# Fitting a minibinder to an abortive phage infection protein

A phenylalanine closes the target sequence shown here, placing a large aromatic ring at the very end of the chain, just beyond a helix. The target is a bacterial abortive phage infection protein, and the design to be edited against it is a helical minibinder of 66 residues.

Target: MILKHKQCLELYNSDYMIKEKLKNNTLFKIEKGLYSTIKNYSYLEVILTKYPQAILTMDSAFYYHALTDVIPEKYHLITSKDAYKIQDKNIKQYFIKDDYLNYGKETKVIHGINMNIYSKERLLIELIRYKNKLPFDYYKEIIDSYRKIIHELNLEKIEEYAYTLPKSQMVMNTIQMEVF

Starting binder: MTREQKFRRAAFAVVRVGQAVKRSAPGPLTRDDLRQLLDFWKETSAPFTRREQERLYAMMMRVAYR

Predicted complex (target, then binder):
């Protein structure tokens, strides 16, 4: 369990007791103001604690949805354009207007943790919107994965997202040419 | 609506029918399944060119047989 300092005070009643838990290895300091009750904590749980409104997207979401075997070197998170920049070398942050942020947001259990992640339907639009920023073979591999599973997807949601999100004409054309 | 927009809507429509038929028939498609696909495709593709009609047919059938 990941705890902010306030939660530690509520649990252990004092800074003295927090220090005692640290000394006897029943509490572990991750960084200033952030603690774990277990030594081998998941970094996903740290992300969930620090950025509860962030959503797993792009390389992370492609991997966790099994659309690619490529393990991402960073956690790919999307937040509102109004959110603070995340200062973490292990995170690649994307920004979008708040009005667009939550379309296709779902929850998935990843390594025992309930994480916010974009659905496969929303991710198809994100893949296409970022086509020019991705290596060609990587993009094509993920498109090929979508071609194999398109019969399982919610096409009404795909059409809704493709119409509503930026670059609608290009996204609609790309779906019909490369995925259908 | 532009002609391009009409075609995109038709593409989604025939692919949705292909998906629905595939889901309802977990085994090989029957003659009735094929008739349903063809009837929908003929109605939906009618206002388009021969080449466009063939593209819509191919999209529908790829999804129905995947």
């Amino acid at each position: 369990m990941i705890l902010k300092h306030k939660q530690c005070l509520e649990l252990y009643n004092s800074d003295y007791m927090i220090k005692e838990k640290l000394k006897n290895n029943t509490l572990f300091k991750i960084e200033k103001g952030l603690y774990s009750t277990i030594k081998n904590y998941s970094y996903l749980e740290v992300i969930l604690t620090k950025y509860p409104q962030a959503i797993l997207t792009m390389d992370s979401a492609f991997y966790y949805h099994a659309l690619t075997d490529v393990i991402p070197e960073k956690y790919h998170l999307i937040t509102s354009k109004d959110a603070y920049k995340i200062q973490d070398k292990n995170i690649k942050q994307y920004f979008i207007k708040d009005d667009y942020l939550n379309y296709g947001k779902e929850t998935k259990v990843i390594h025992g943790i309930n994480m916010n992640i974009y659905s496969k339907e929303r991710l198809l639009i994100e893949l296409i919107r970022y086509k020019n920023k991705l290596p060609f073979d990587y993009y094509k591999e993920i498109i090929d994965s979508y071609r194999k599973i398109i019969h399982e997807l919610n096409l009404e949601k795909i059409e809704e997202y493709a119409y509503t999100l930026p670059k609608s004409q290009m996204v609609m054309n790309t779906i019909q040419m490369e995925v259908f | 609506m532009t002609r391009e927009q009409k075609f995109r809507r038709a593409a989604f429509a025939v692919v949705r029918v292909g998906q629905a038929v595939k889901r309802s028939a977990p085994g090989p498609l029957t003659r009735d399944d094929l008739r349903q696909l063809l009837d929908f495709w003929k109605e939906t593709s009618a206002p388009f060119t021969r080449r466009e009609q063939e593209r819509l047919y191919a999209m529908m059938m790829r999804v129905a047989y995947r």

Every structure and every change in binding described here is computed, not measured. Each round makes one edit to the current lead, the best binder so far.

## Side chains on the binder's first and third helices

Round 1 changes R to K at position 16, in the first helix. The starting design has no reliably modelled placement on the target, so the partners of its R16 are unknown. In terms of predicted binding, the edit makes the binder inferior to the current lead. The variant cannot be placed reliably either, so contacts offer no explanation, though positive charge alone seems insufficient here.

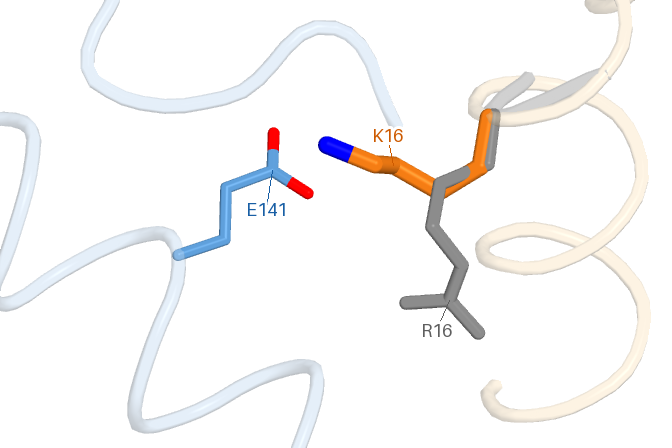
R to K at position 16 is shown near target E141, with the old binder laid onto the new pose, the old side chain gray, the new one orange and the target blue. Dashes in these pictures mark polar contacts in a single prediction; the description keeps to bonds found in a majority of the models.

Round 2 changes Q to R at position 19, a turn farther along the helix, where the glutamine's contacts are likewise unknown. All told, the variant is predicted to bind the target more weakly. Its position remains uncertain, leaving it unclear why a longer, charged side chain does harm.

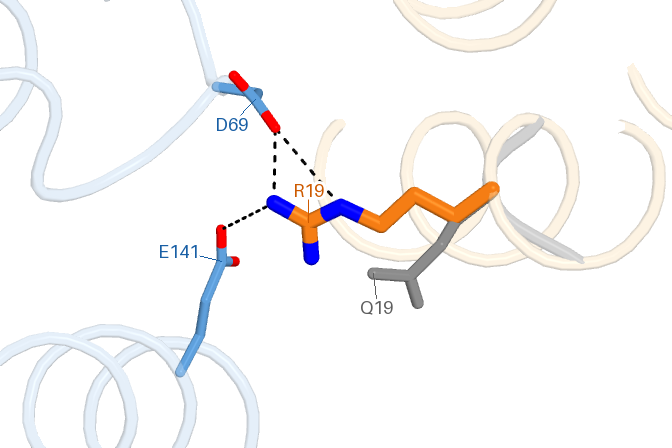
Q to R at position 19 is shown with target D69 and E141, the old binder laid onto the new pose.

Round 3 changes R to K at position 50, in the third helix, again with no trustworthy contacts for the old residue. With lysine in place, the binder is expected to bind about the same, and the lead stands. Binder K50 makes no lasting contact with the target, which may be why the exchange matters little.

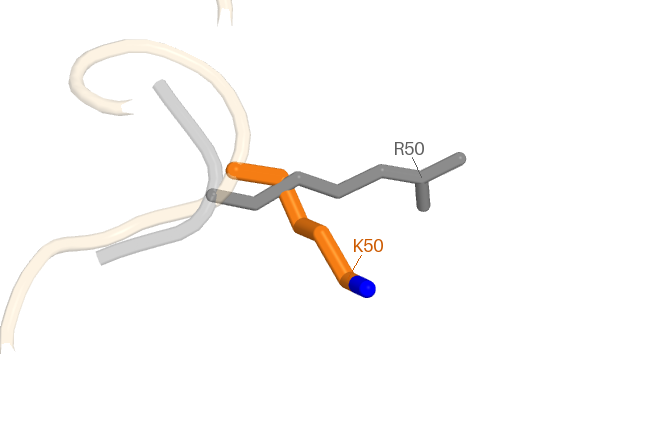
R to K at position 50 is shown with no target residue close enough to draw.

Round 4 changes Q to Y at position 19, where the glutamine still has no assigned partners. As far as computed binding goes, the edit leaves the binder inferior to the current lead. No dependable arrangement emerges to explain this, but an aromatic ring, like arginine, fares worse here than the smaller amide.

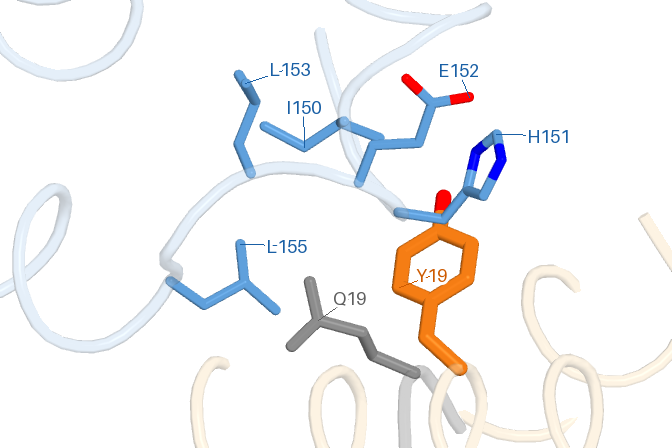
Q to Y at position 19 is shown with target I150, H151, E152, L153 and L155.

Round 5 changes V to A at position 15, another first-helix residue whose contacts cannot be assigned. Overall, the variant is predicted to bind more strongly, and it becomes the current lead. The complex now takes a definite shape, with binder A15 against the target's terminal F180. A likely reason is that a methyl group lets the helix approach the ring more closely than branched valine does. Alanine also favors helix formation, which may contribute.

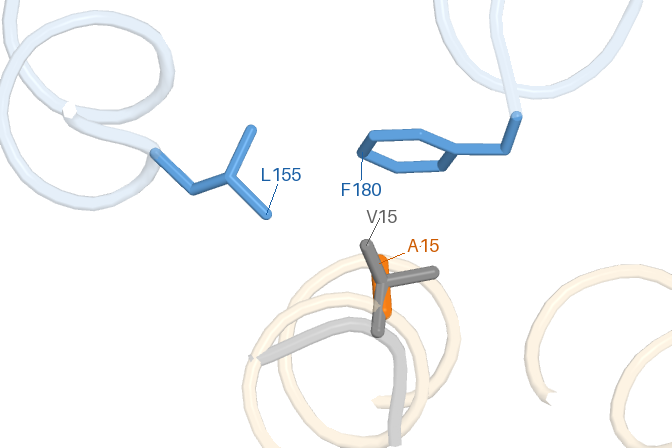
V to A at position 15 is shown with target L155 and F180.

## The surface around target E159 and the interface margins

Round 6 changes R to Y at position 16. In the lead, which now carries A15, binder R16 rests against target L155 and forms a salt bridge with target E159. With tyrosine in place, the binder is predicted to bind worse, so arginine stays.

The ring lies against target E156 and keeps neither of the old contacts. Elsewhere, binder Q19 and R23 gain hydrogen bonds to the backbone of target H151 and E152, respectively, and binder K22 meets target H151. These gains apparently fail to make up for a rigid ring that fits the local surface poorly.

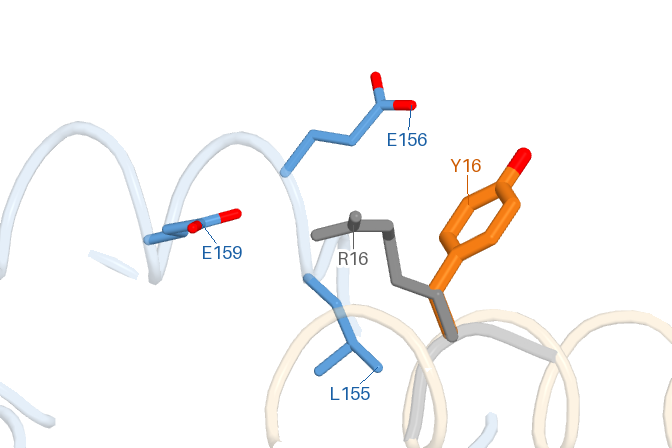
R to Y at position 16 is shown with target L155, E156 and E159.

Round 7 changes E to Q at position 4, early in the first helix, where the glutamate has no persistent target partner. In terms of predicted binding, the edit puts the binder on par with the current lead and is not kept. The glutamine finds no partner either, and binder V63 loses its contact with target F180. The charge at position 4 seems to matter little in this lead.

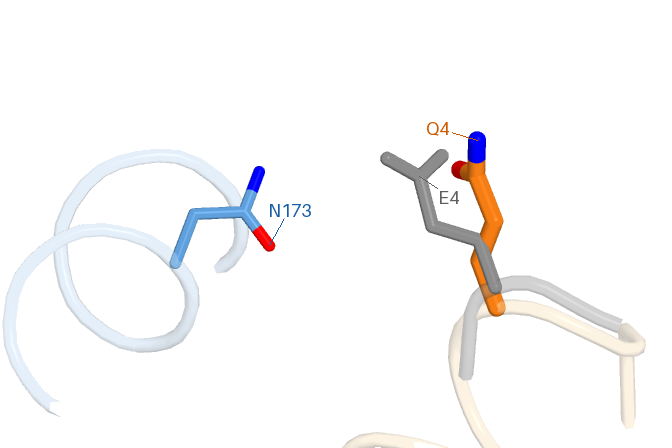
E to Q at position 4 is shown with target N173.

Round 8 changes A to G at position 58, a third-helix residue that does not consistently touch the target. All told, the variant binds no differently in the prediction, and the lead is unchanged. Glycine also stays clear of the target, while binder R9 gains a contact with target Y163. Glycine tends to loosen helices, but any such cost appears small or offset.

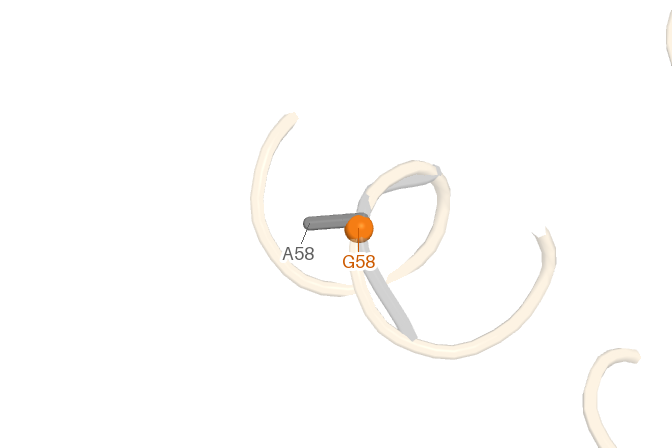
A to G at position 58 is shown with no target residue near enough to include.

Round 9 changes R to M at position 16, replacing the arginine that touches target L155 and pairs with target E159. With methionine in place, the binder is expected to bind about as well, and the lead retains arginine.

Binder M16 lies along target L155, E156 and E159 without a salt bridge. Its flexible, nonpolar chain preserves the L155 contact that tyrosine loses, suggesting that close packing can substitute for the charge pair. Flexibility alone is probably not enough, since lysine fares worse in the starting design.

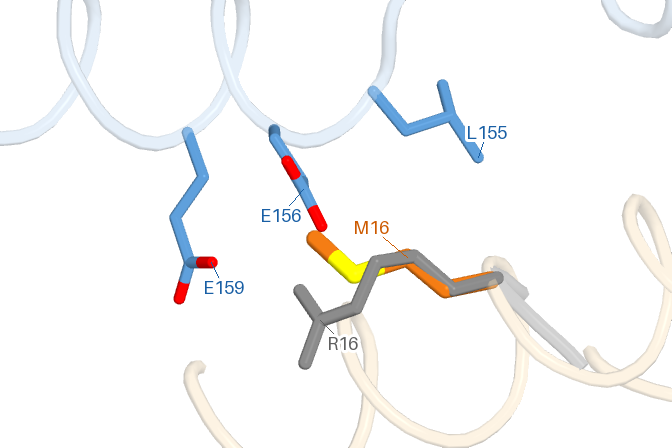
R to M at position 16 is shown with target L155, E156 and E159.

## The hydrophobic patch and the target's chain end

Round 10 changes F to R at position 12. Binder F12 sits among target I158, E159, I175 and F180. For binding the target, the edit is predicted to make the binder far inferior to the current lead. The variant no longer settles into a reliable position. The probable cause is that this largely nonpolar patch cannot repay the cost of stripping water from a charged group, even with target E159 nearby.

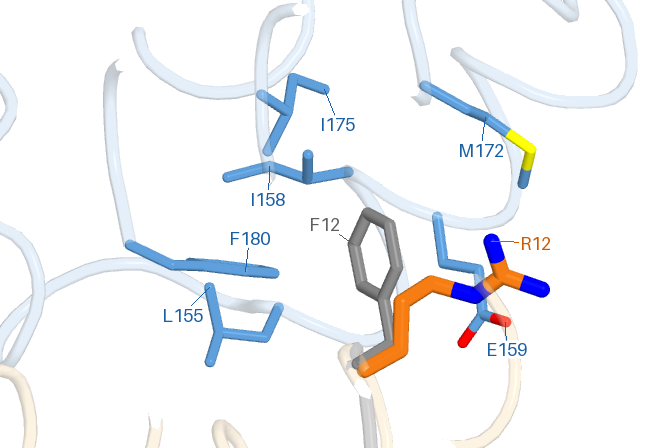
F to R at position 12 is shown with target L155, I158, E159, M172, I175 and F180, the variant laid onto the earlier design's pose.

Round 11 changes R to I at position 62, in the third helix, where the arginine donates a hydrogen bond to the backbone of target F180. Altogether, the variant is predicted to bind much more weakly. Its placement on the target becomes uncertain. Isoleucine's short, branched side chain has no hydrogen-bond donor, so the edit likely removes a tether to the target's chain end.

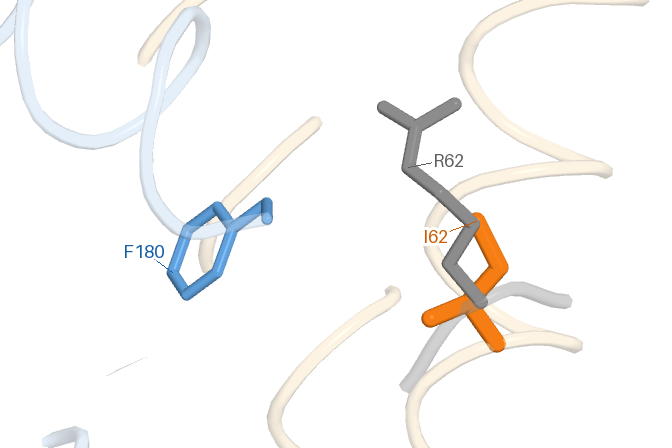
R to I at position 62 is shown with target F180.

Round 12 changes R to M at position 62, replacing the same partner of the target F180 backbone. With methionine in place, modelled binding is worse, and arginine stays.

Binder M62 only grazes target R147, and binder V63 parts from target F180. Binder Q19, R23 and R66 gain hydrogen bonds to the backbone of target H151, E152 and R147, respectively. Methionine's greater reach may explain why it costs less than isoleucine, but both results point to a role for arginine's polar tip.

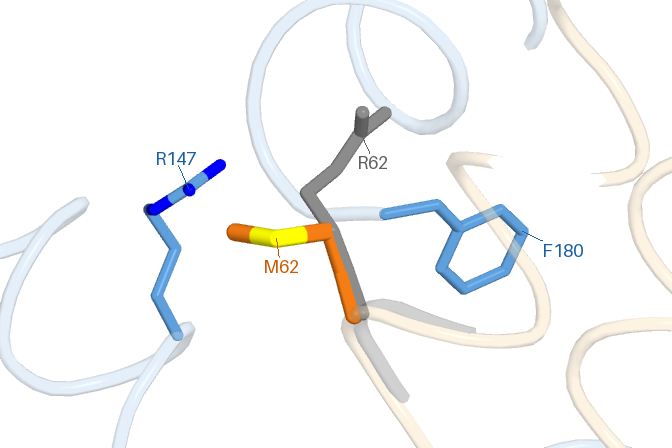
R to M at position 62 is shown with target R147 and F180.

## Along the first helix and the target surface opposite

Round 13 changes R to D at position 8. Binder R8 lies against target Q169 and M172 and forms a hydrogen bond with target N173. In terms of predicted binding, the edit makes the binder far superior to the current lead. D8 joins A15 and is carried forward.

The aspartate forms hydrogen bonds with target Q169 and Q176 while still touching target M172. Its neighbors engage too: binder E4 meets target Q169, binder Q5 meets target Y163, and binder A11 meets target Q176. The aspartate's partners are uncharged, so no new salt bridge at this position accounts for the gain. More plausibly, a short hydrogen-bond acceptor suits the glutamine amides and lets this end of the helix lie closer.

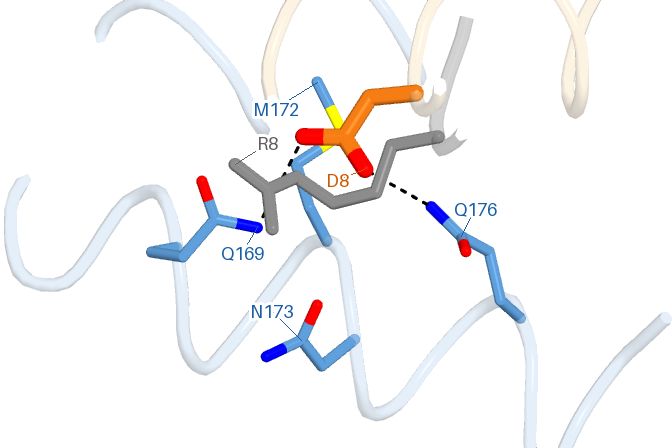
R to D at position 8 is shown with target Q169, M172, N173 and Q176.

Round 14 changes S to K at position 24, at the far end of the first helix, where serine has no regular target contact. All told, the variant is predicted to bind no differently, and it is not adopted. Lysine also remains unengaged, and binder Q5 loses touch with target Y163. Position 24 probably lies outside the binding surface.

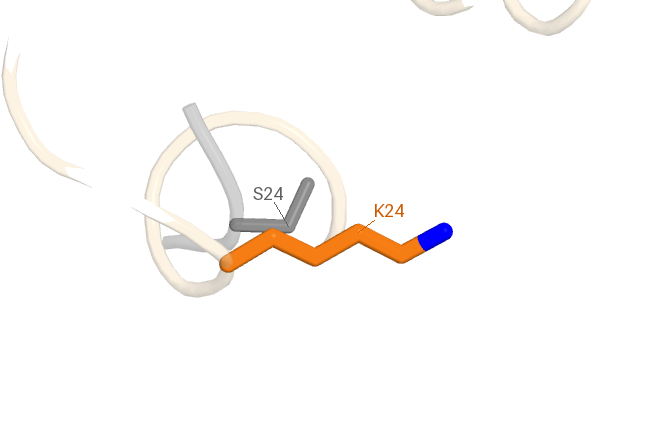
S to K at position 24 is shown with no target residue within drawing range.

Round 15 changes F to Y at position 12. In the current lead, binder F12 is surrounded by target L155, I158, E159, M172, I175 and F180. With tyrosine in place, the binder is expected to bind far worse, and phenylalanine stays. The modelled complex loses its defined arrangement, although only a hydroxyl has been added. Together with the arginine result, this suggests a snug, oily pocket with little tolerance for added length or polarity.

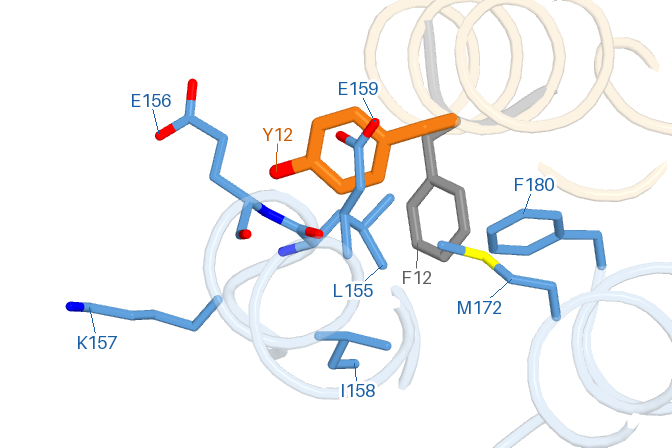
F to Y at position 12 is shown with target L155, E156, K157, I158, E159, M172 and F180, the variant laid onto the earlier design's pose.

Round 16 changes F to S at position 7, where the ring only brushes target Q176. In computed binding, the edit makes the binder inferior to the current lead, so it is dropped.

Serine holds no stable target contact. Binder R9 gains a salt bridge to target E159 and binder R55 a hydrogen bond to target Q176, while binder F12 loses contact with target L155. These mixed changes do not clearly explain the result. The ring at position 7 may support the binder's own fold or help seat F12.

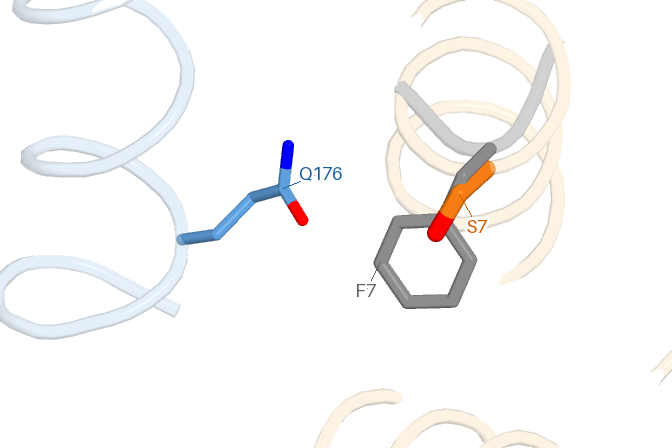
F to S at position 7 is shown with target Q176.

## The whole interface

The best design overall carries V to A at position 15 and R to D at position 8. It is predicted to bind far better than the starting design, through a confidently modelled interface.

Final binder: MTREQKFDRAAFAVARVGQAVKRSAPGPLTRDDLRQLLDFWKETSAPFTRREQERLYAMMMRVAYR

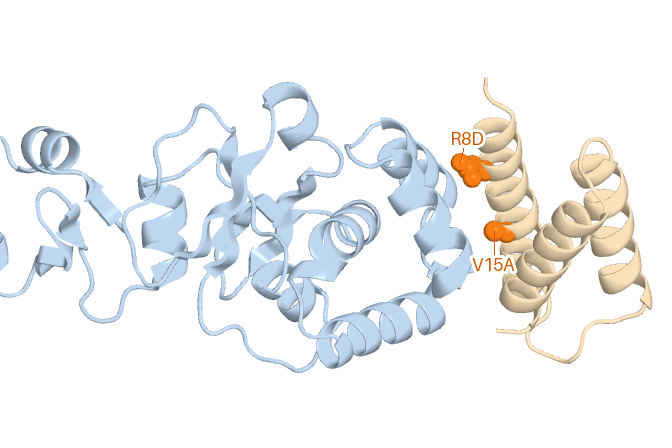
The final complex is shown with the target pale blue, the binder pale orange and the side chains that differ from the start as orange spheres.

The predictions favor a binder whose first helix sets phenylalanine at position 12 into the target's hydrophobic patch, with a small alanine at position 15 beside target F180. They favor a short hydrogen-bond acceptor, aspartate, at position 8, facing target Q169 and Q176. Position 16 does best with arginine or methionine lying along target L155. Position 19 does best with glutamine, which in the final model forms hydrogen bonds to the backbone of target I150 and L153.

On the third helix, the predictions favor arginine at position 62, bonded to the backbone of target F180. Binder M59, V63 and R66 also gather around that terminal residue, though no edit tests them.

The predictions argue most strongly against a charged or hydroxyl-bearing side chain at position 12, isoleucine at position 62 and a return to arginine at position 8. They also disfavor methionine at 62, valine at 15, lysine or tyrosine at 16, arginine or tyrosine at 19, and trading the ring at position 7 for serine.